# Fitting a helical minibinder to a Crp/Fnr regulator

How does a rigid helix grip a surface of loops and strand edges? The site on our target, a Crp/Fnr family transcriptional regulator from Cyanobacteriota, mixed greasy leucines, prolines and tryptophans with charged side chains and exposed backbone. A binder had to cover the nonpolar patches without stranding the polar groups between them.

Target sequence: MILMQETSKTNKRLHTFSPRELMPLQPEHFWLLKQGVVKTCTWNEEGTAITLGYWGSGDIVGHSLSLVNPYQIECLTTVEAICVPLRQCDWLSDSICRHIQQTEELLYIVRSERMYHRLLKILVWLARKFGREVERGKLIDLPLTHQELAEIIGTTRVTVTKLINQLEQEGVIARPRRNLIILQSDRS

Starting binder: EISELERLIEIFEREFRELLKKGSKKKKTAYKSFIKQLRATAKFSGDDDDSFYAVLDDAYKFLIILFN

A model of the two together, with the target as the first chain:
């Protein structure tokens, strides 16, 4: 009943975005993701990009859900989404809770004092949210450059490269090709 | 032909380029991405008053970050 009324009133239109497209930041609106993956980001005073999160199907994202400025939403895959007015968000309480939970979890991860642990934890997190099972473990099916990993854990591309090489040598990850990572479930 | 939002963005693009002429590569990269974001929003929004003020507000906040 209630869901039927909300759907009928809004007549929500599905929008499609291509990889690397930037999603519009409509005032007093947010996006409900139906398919695909996006990242949210900002910049600090030095112009360094800071990743705020990675979001997938069923998640909500938008500048109206954040006090961080400036704000950007970049599509990492083809994305399908619905633009929703902020004041009509009452029926999305589960999505709002998940948004808060992810934000705190990522905050916890980037507060690890050692970069090795930040990187390992973020890879585990990405595998859990976006990974798919393959023979050798979980494939993180996102095109993750070392620069992009640096932007979420708060370090440099060079540091990420060194740590990725270390994790590979230790058998924790495998790299079947550039920018693809398998979090290995076996031993070495 | 050129919307008011697009004209506003062109003004910001020119002014920011001059202000960042001696800026770091990181700041120039951030600026280019920010302008791309404003254009994406403008294409979706059109020329209404809410969109116009959103662009002004975003540009002001970006300036505060890079110059304060």
């Amino acid at each position: 009943m209630i869901l039927m009324q909300e759907t009928s009133k809004t007549n929500k239109r599905l929008h499609t975005f291509s990889p690397r497209e930037l999603m519009p930041l409509q005032p007093e609106h947010f996006w409900l993701l139906k398919q695909g993956v996006v990242k949210t980001c900002t910049w600090n005073e030095e112009g360094t990009a800071i990743t705020l999160g990675y979001w997938g199907s069923g998640d909500i994202v938008g500048h109206s859900l954040s006090l961080v400025n400036p704000y950007q939403i970049e599509c990492l895959t083809t994305v399908e989404a619905i633009c929703v007015p902020l004041r009509q968000c009452d029926w999305l309480s589960d999505s709002i809770c998940r948004h808060i939970q992810q934000t705190e979890e990522l905050l916890y991860i980037v507060r690890s004092e050692r970069m090795y642990h930040r990187l390992l934890k973020i890879l585990v997190w990405l595998a859990r949210k976006f990974g798919r099972e393959v023979e050798r473990g979980k494939l993180i099916d996102l095109p993750l450059t070392h620069q992009e990993l640096a932007e979420i854990i708060g370090t440099t591309r060079v540091t990420v490269t060194k740590l990725i090489n270390q994790l590979e040598q230790e058998g924790v990850i495998a790299r079947p090709r550039r920018n693809l990572i398998i979090l290995q479930s076996d031993r070495s | 032909e050129i919307s008011e939002l697009e004209r506003l963005i062109e003004i910001f693009e020119r002014e920011f380029r001059e202000l960042l002429k001696k800026g770091s590569k990181k700041k120039k990269t951030a600026y280019k991405s920010f302008i791309k974001q404003l254009r994406a929003t403008a294409k979706f929004s059109g020329d209404d008053d809410d969109s116009f003020y959103a662009v002004l507000d975003d540009a002001y906040k970006f300036l505060i970050i890079l110059f304060n």

Nothing here was measured: both the structures and the effects on binding were computed. Each mutant was made from the running best and compared with it, and its swaps, all in the binder, were kept only if it came out ahead.

## T41W and K61L

We began on the binder's second and third helices. T41 touched target L25 and hydrogen-bonded to its backbone, while K61 lay against target N69. Together, the swaps were predicted to impair binding severely. No reliable pose emerged, leaving no new contacts to interpret and no way to divide the blame.

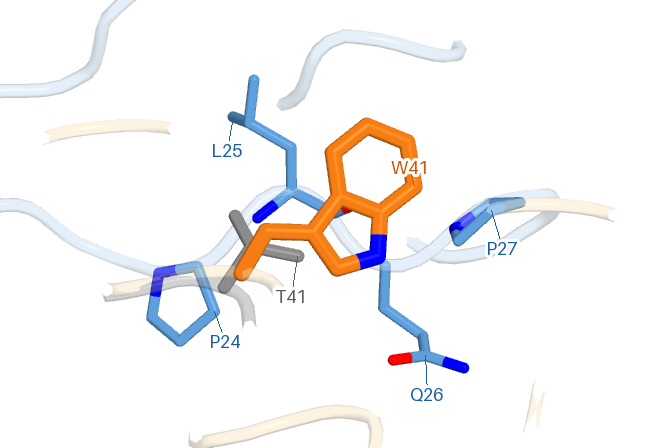
T41W beside target P24, L25, Q26 and P27, with the old side chain gray, the new one orange and target residues blue. Dashes in these pictures mark polar contacts in a single prediction; only those that persist from model to model count as bonds in the text.

## Q37S and T41V

Binder Q37 rested on target L22, L25 and Q72 and hydrogen-bonded to the M23 backbone, a helical turn from T41. This mutant was predicted to bind far more weakly. It docked differently, with S37 on target E104 and V41 on Y108 and R111. Removing two links to the same loop may have unmoored the helix.

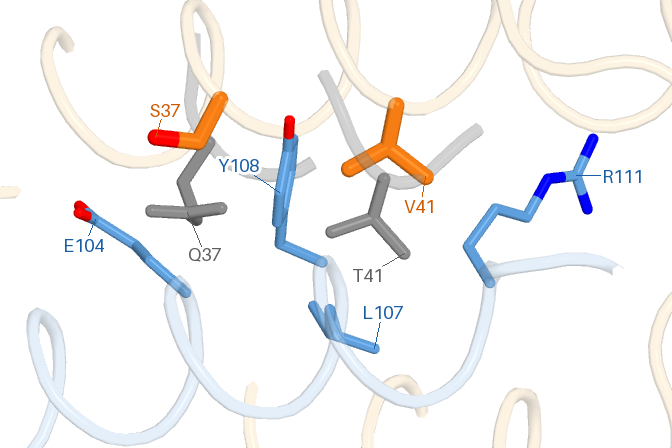
Q37S and T41V near target E104, L107, Y108 and R111, with the earlier binder overlaid on the mutant's pose.

## K36G

Binder K36 leaned on target L22. Deleting its side chain left predicted binding about the same. Glycine only grazed L22, while binder Q37 gained a hydrogen bond to the target's I73 backbone. The lysine's contact seemed dispensable.

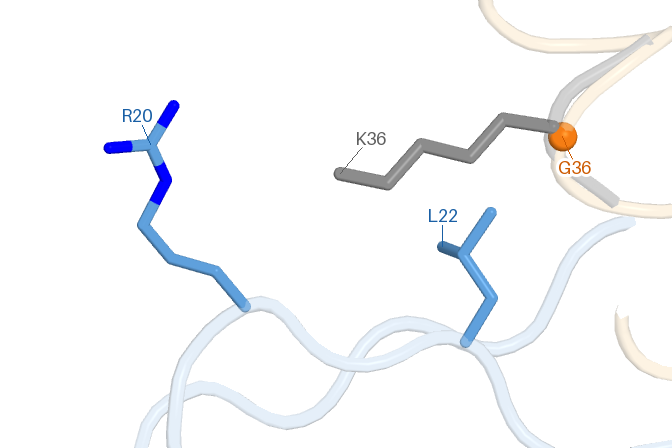
K36G with target R20 and L22.

## Q37Y

Next, tyrosine replaced the glutamine that bonded to the target's M23 backbone. The swap was predicted to diminish binding. Y37 kept the packing on target L22, L25 and Q72 and added a hydrogen bond to H63, but the M23 bond disappeared and contacts shifted elsewhere. A slender amide probably fitted this spot better than a ring.

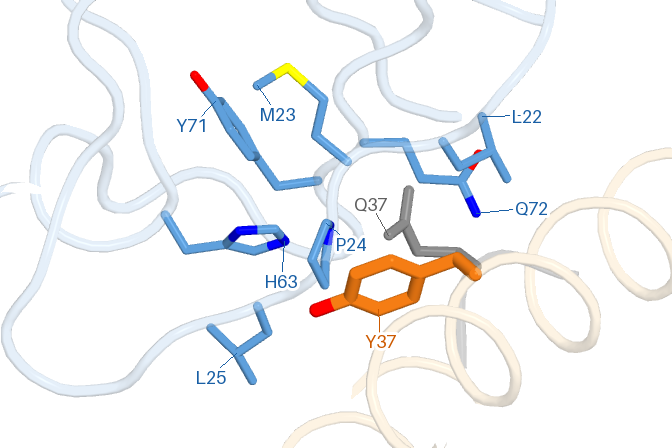
Q37Y among target L22, M23, L25, H63 and Q72.

## I65V

On the third helix, binder I65 sat against target P70. Valine made no appreciable difference to predicted binding. It still reached P70 and also met target N44, so the lost carbon apparently mattered little.

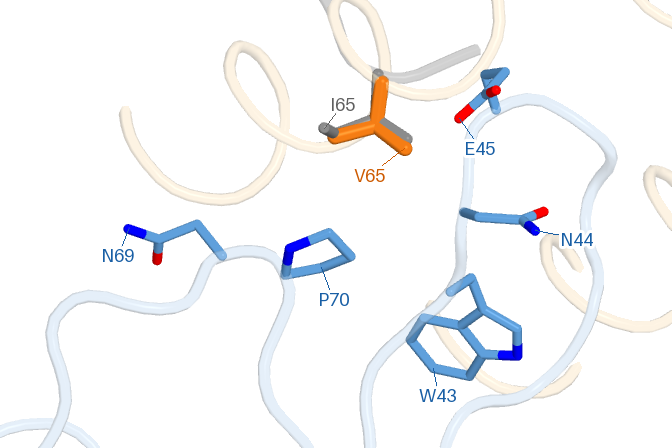
I65V near target N44 and P70.

## K26Y and T41V

Binder K26 touched target G47 and hydrogen-bonded to T48, and T41 held the target's L25 backbone. With both replaced, binding was predicted to stay roughly level. Y26 kept the G47 contact and V41 settled on target P24. Both original hydrogen bonds vanished, but new ones from binder K36, Q37 and S51 may have compensated.

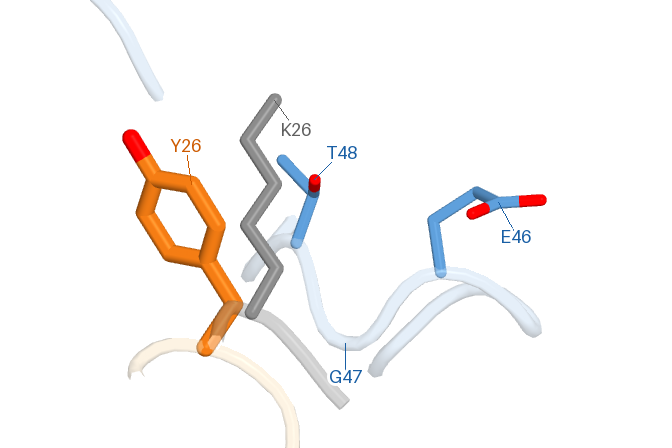
K26Y beside target E46, G47 and T48.

## F44I

Binder F44 nestled among target H15, P24, Q26, W31 and C83. The isoleucine mutant was predicted to bind more weakly. Only the P24 contact survived, suggesting that a short, branched side chain could not span the pocket as the flat ring had, however greasy it was.

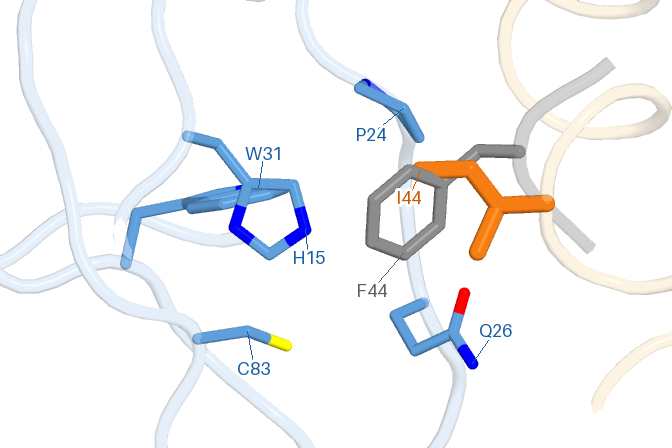
F44I amid target H15, P24, Q26, W31 and C83.

## K27R and I65G

Binder K27 lay along target E46, and I65 covered target P70. This pair was predicted to impair binding. R27 hydrogen-bonded to the target's E45 backbone, while G65 merely brushed E45. Glycine offers little packing and tends to loosen helices, a plausible cause, although neither swap was tested alone.

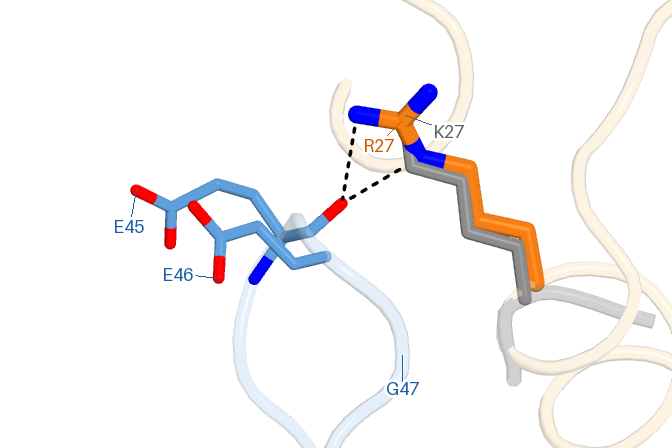
K27R near target E45, E46 and G47.

## A30T

The methyl group of binder A30 touched target W43 and G47. Threonine was predicted to boost binding, and this mutant became the running best. T30 stayed on W43 and added a hydrogen bond to the G47 backbone. Offering both a methyl and a hydroxyl, it probably suited a spot where an aromatic ring adjoined exposed backbone.

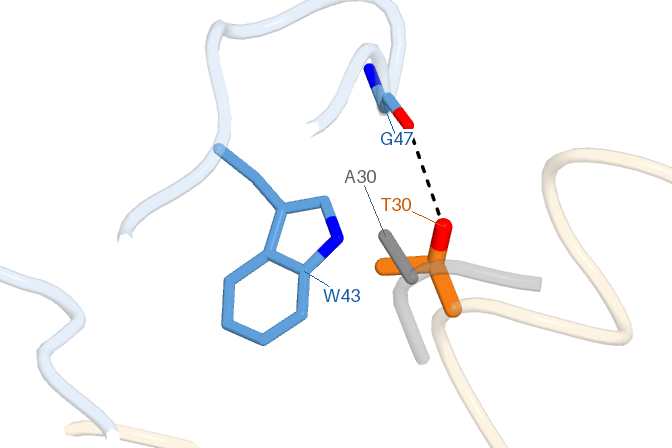
A30T with target W43 and G47.

## F34H and F44I

With T30 in place, we turned to two binder phenylalanines: F34, on target W43 and P70, and F44, in the pocket by target W31. Predicted binding diminished. H34 kept both neighbors, whereas I44 reached only target P24 and Q26. Since F44I had already been unfavorable alone, it could have accounted for the decline.

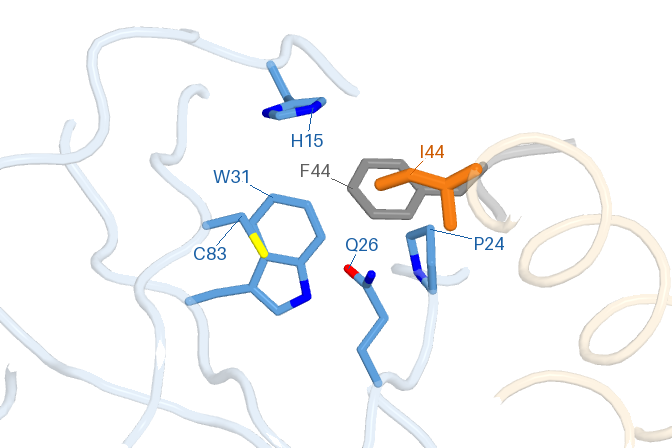
F44I with target H15, P24, Q26, W31 and C83.

## F44W and D58Y

Here the pocket-filling binder F44 grew, as did D58, which had scarcely reached target H63 and N69. The combination was predicted to impair binding sharply. W44 retained target H15, P24 and W31 but lost Q26 and C83. Y58 met target L25, P70 and Y71, bonding to the Y71 backbone, while binder S33 and F34 each lost a contact. The added bulk may have shifted the helices, though either swap could have been responsible.

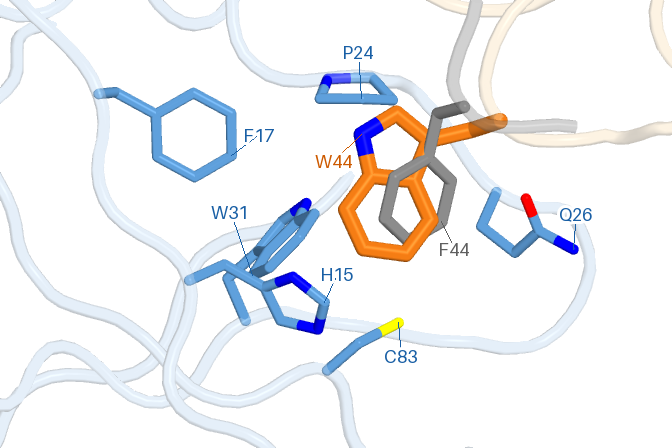
F44W among target H15, F17, P24, Q26, W31 and C83.

## T41N and S45N

In the running best, binder T41 now only skimmed target P24 and L25, and S45 had no consistent partner. The double asparagine mutant was predicted to bind more tightly and took over as the running best. N41 rested on P24 and hydrogen-bonded to the L25 backbone, while N45 bonded to target Q26. The longer amides probably reached the loop more readily than the hydroxyls had, but their separate contributions remained unknown.

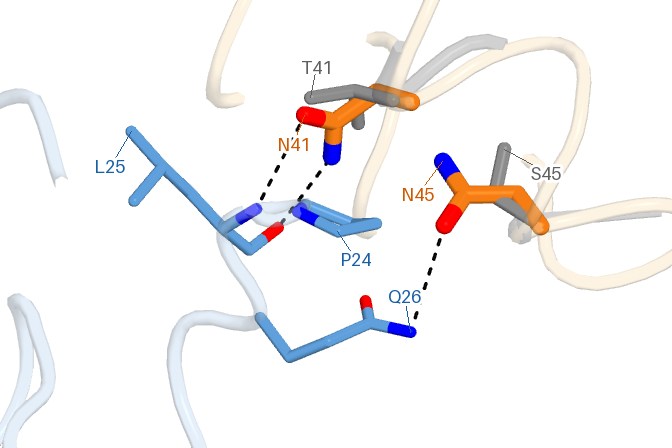
T41N and S45N along target P24, L25 and Q26.

## F34L

Binder F34 bridged target W43 and P70. With leucine there, predicted binding hardly moved. L34 touched only P70, and binder S33 lost a hydrogen bond to target Q72. The contacts did not explain why those losses cost so little.

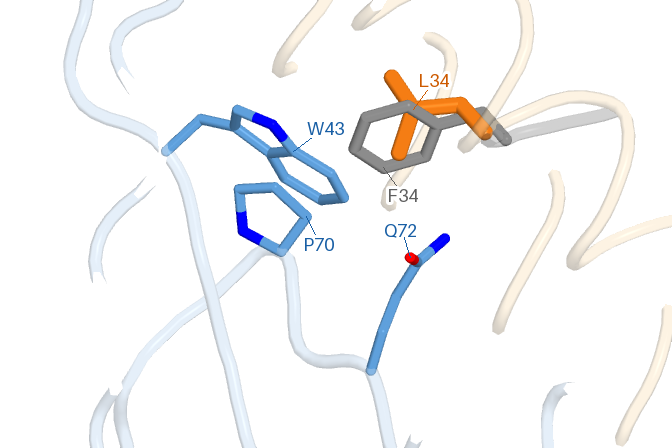
F34L near target W43, P70 and Q72.

## A40L and I65V

Binder A40 was just within reach of target L22 and P24, and I65 now lay on target E45. These swaps were predicted to diminish binding. L40 pressed on target L22, M23 and P24, and V65 kept E45, but binder S33 lost its packing on target W43, and Q37 its packing on Q72. Because I65V had been neutral in an earlier background, I suspected the leucine of wedging the helix away.

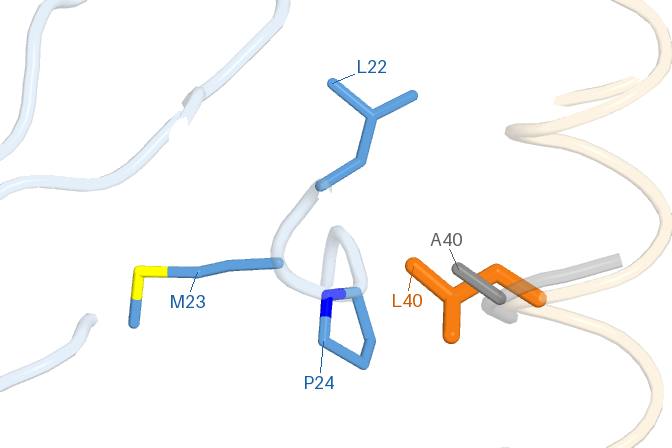
A40L beside target L22, M23 and P24.

## Q37W and S51F

Aromatics replaced binder Q37, still bonded to the target's M23 backbone, and S51, which hovered near target L25, Q26 and P27. Far weaker binding was predicted, and the model found no trustworthy pose. Crowding was a reasonable guess, but there were no contacts to check it against.

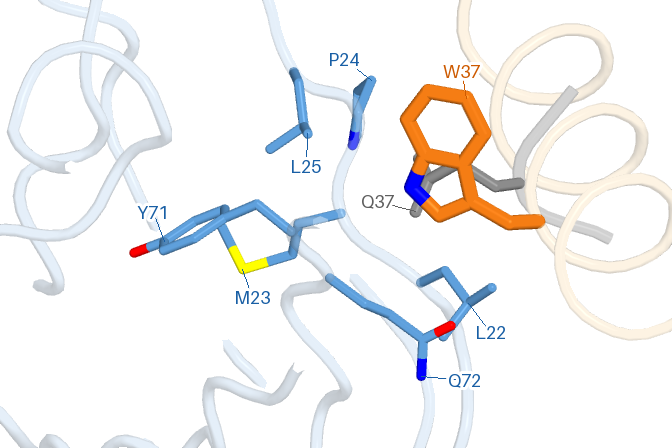
Q37W with target L22, M23, L25 and Q72.

## T30A and S51Y

Binder T30, which touched target W43 and bonded to the G47 backbone, reverted to alanine, and the lightly engaged S51 became tyrosine. This mutant was predicted to bind much more weakly. A30 touched W43 and G47 without the hydrogen bond, Y51 met target P27, and binder N41 slipped off target P24. Undoing a favorable swap likely contributed, and the tyrosine may have added to the cost.

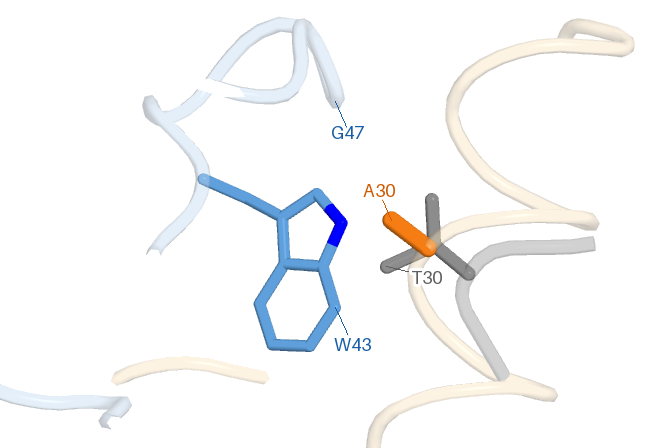
T30A next to target W43 and G47.

## What this target wants

The best design overall carried A30T, T41N and S45N. It was predicted to bind far more tightly than the start, with a confidently modelled interface.

Final binder: EISELERLIEIFEREFRELLKKGSKKKKTTYKSFIKQLRANAKFNGDDDDSFYAVLDDAYKFLIILFN

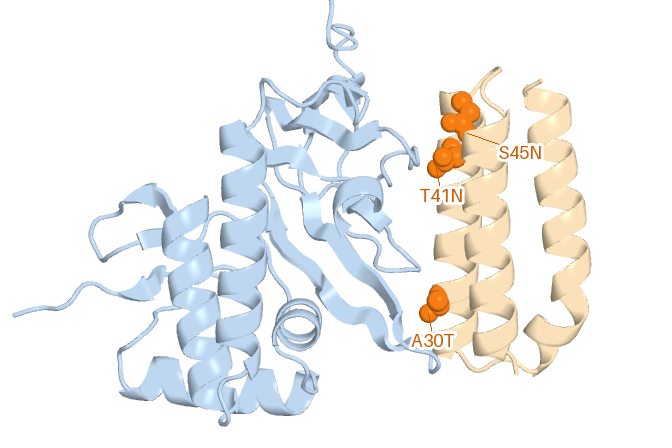
The final complex, with the target pale blue, the binder pale orange and the side chains changed from the start as orange spheres.

The predictions favored a second helix that paired one well-fitted ring with modest polar side chains. Phenylalanine at binder position 44 filled the pocket formed by target H15, P24, Q26, W31 and C83. Threonine at 30, glutamine at 37 and asparagine at 41 each combined packing with a hydrogen bond to target backbone, at G47, M23 and L25 respectively. Asparagine at 45, favored jointly with N41, engaged target Q26.

Binder S33, F34 and F62 supplied further contact around target W43, P70 and Q72, although S33 and F62 were never varied. There was some latitude, since leucine at binder position 34, glycine at 36 and valine at 65 were each about neutral.

The predictions argued against replacing binder Q37 or F44, as every mutant that did so fell behind. They also cautioned against large side chains at binder positions 40, 41, 51 and 58, and glycine at 65, though that evidence came only from paired swaps. On this surface, they favored side chains just long enough to meet a polar partner while leaving the neighboring contacts seated.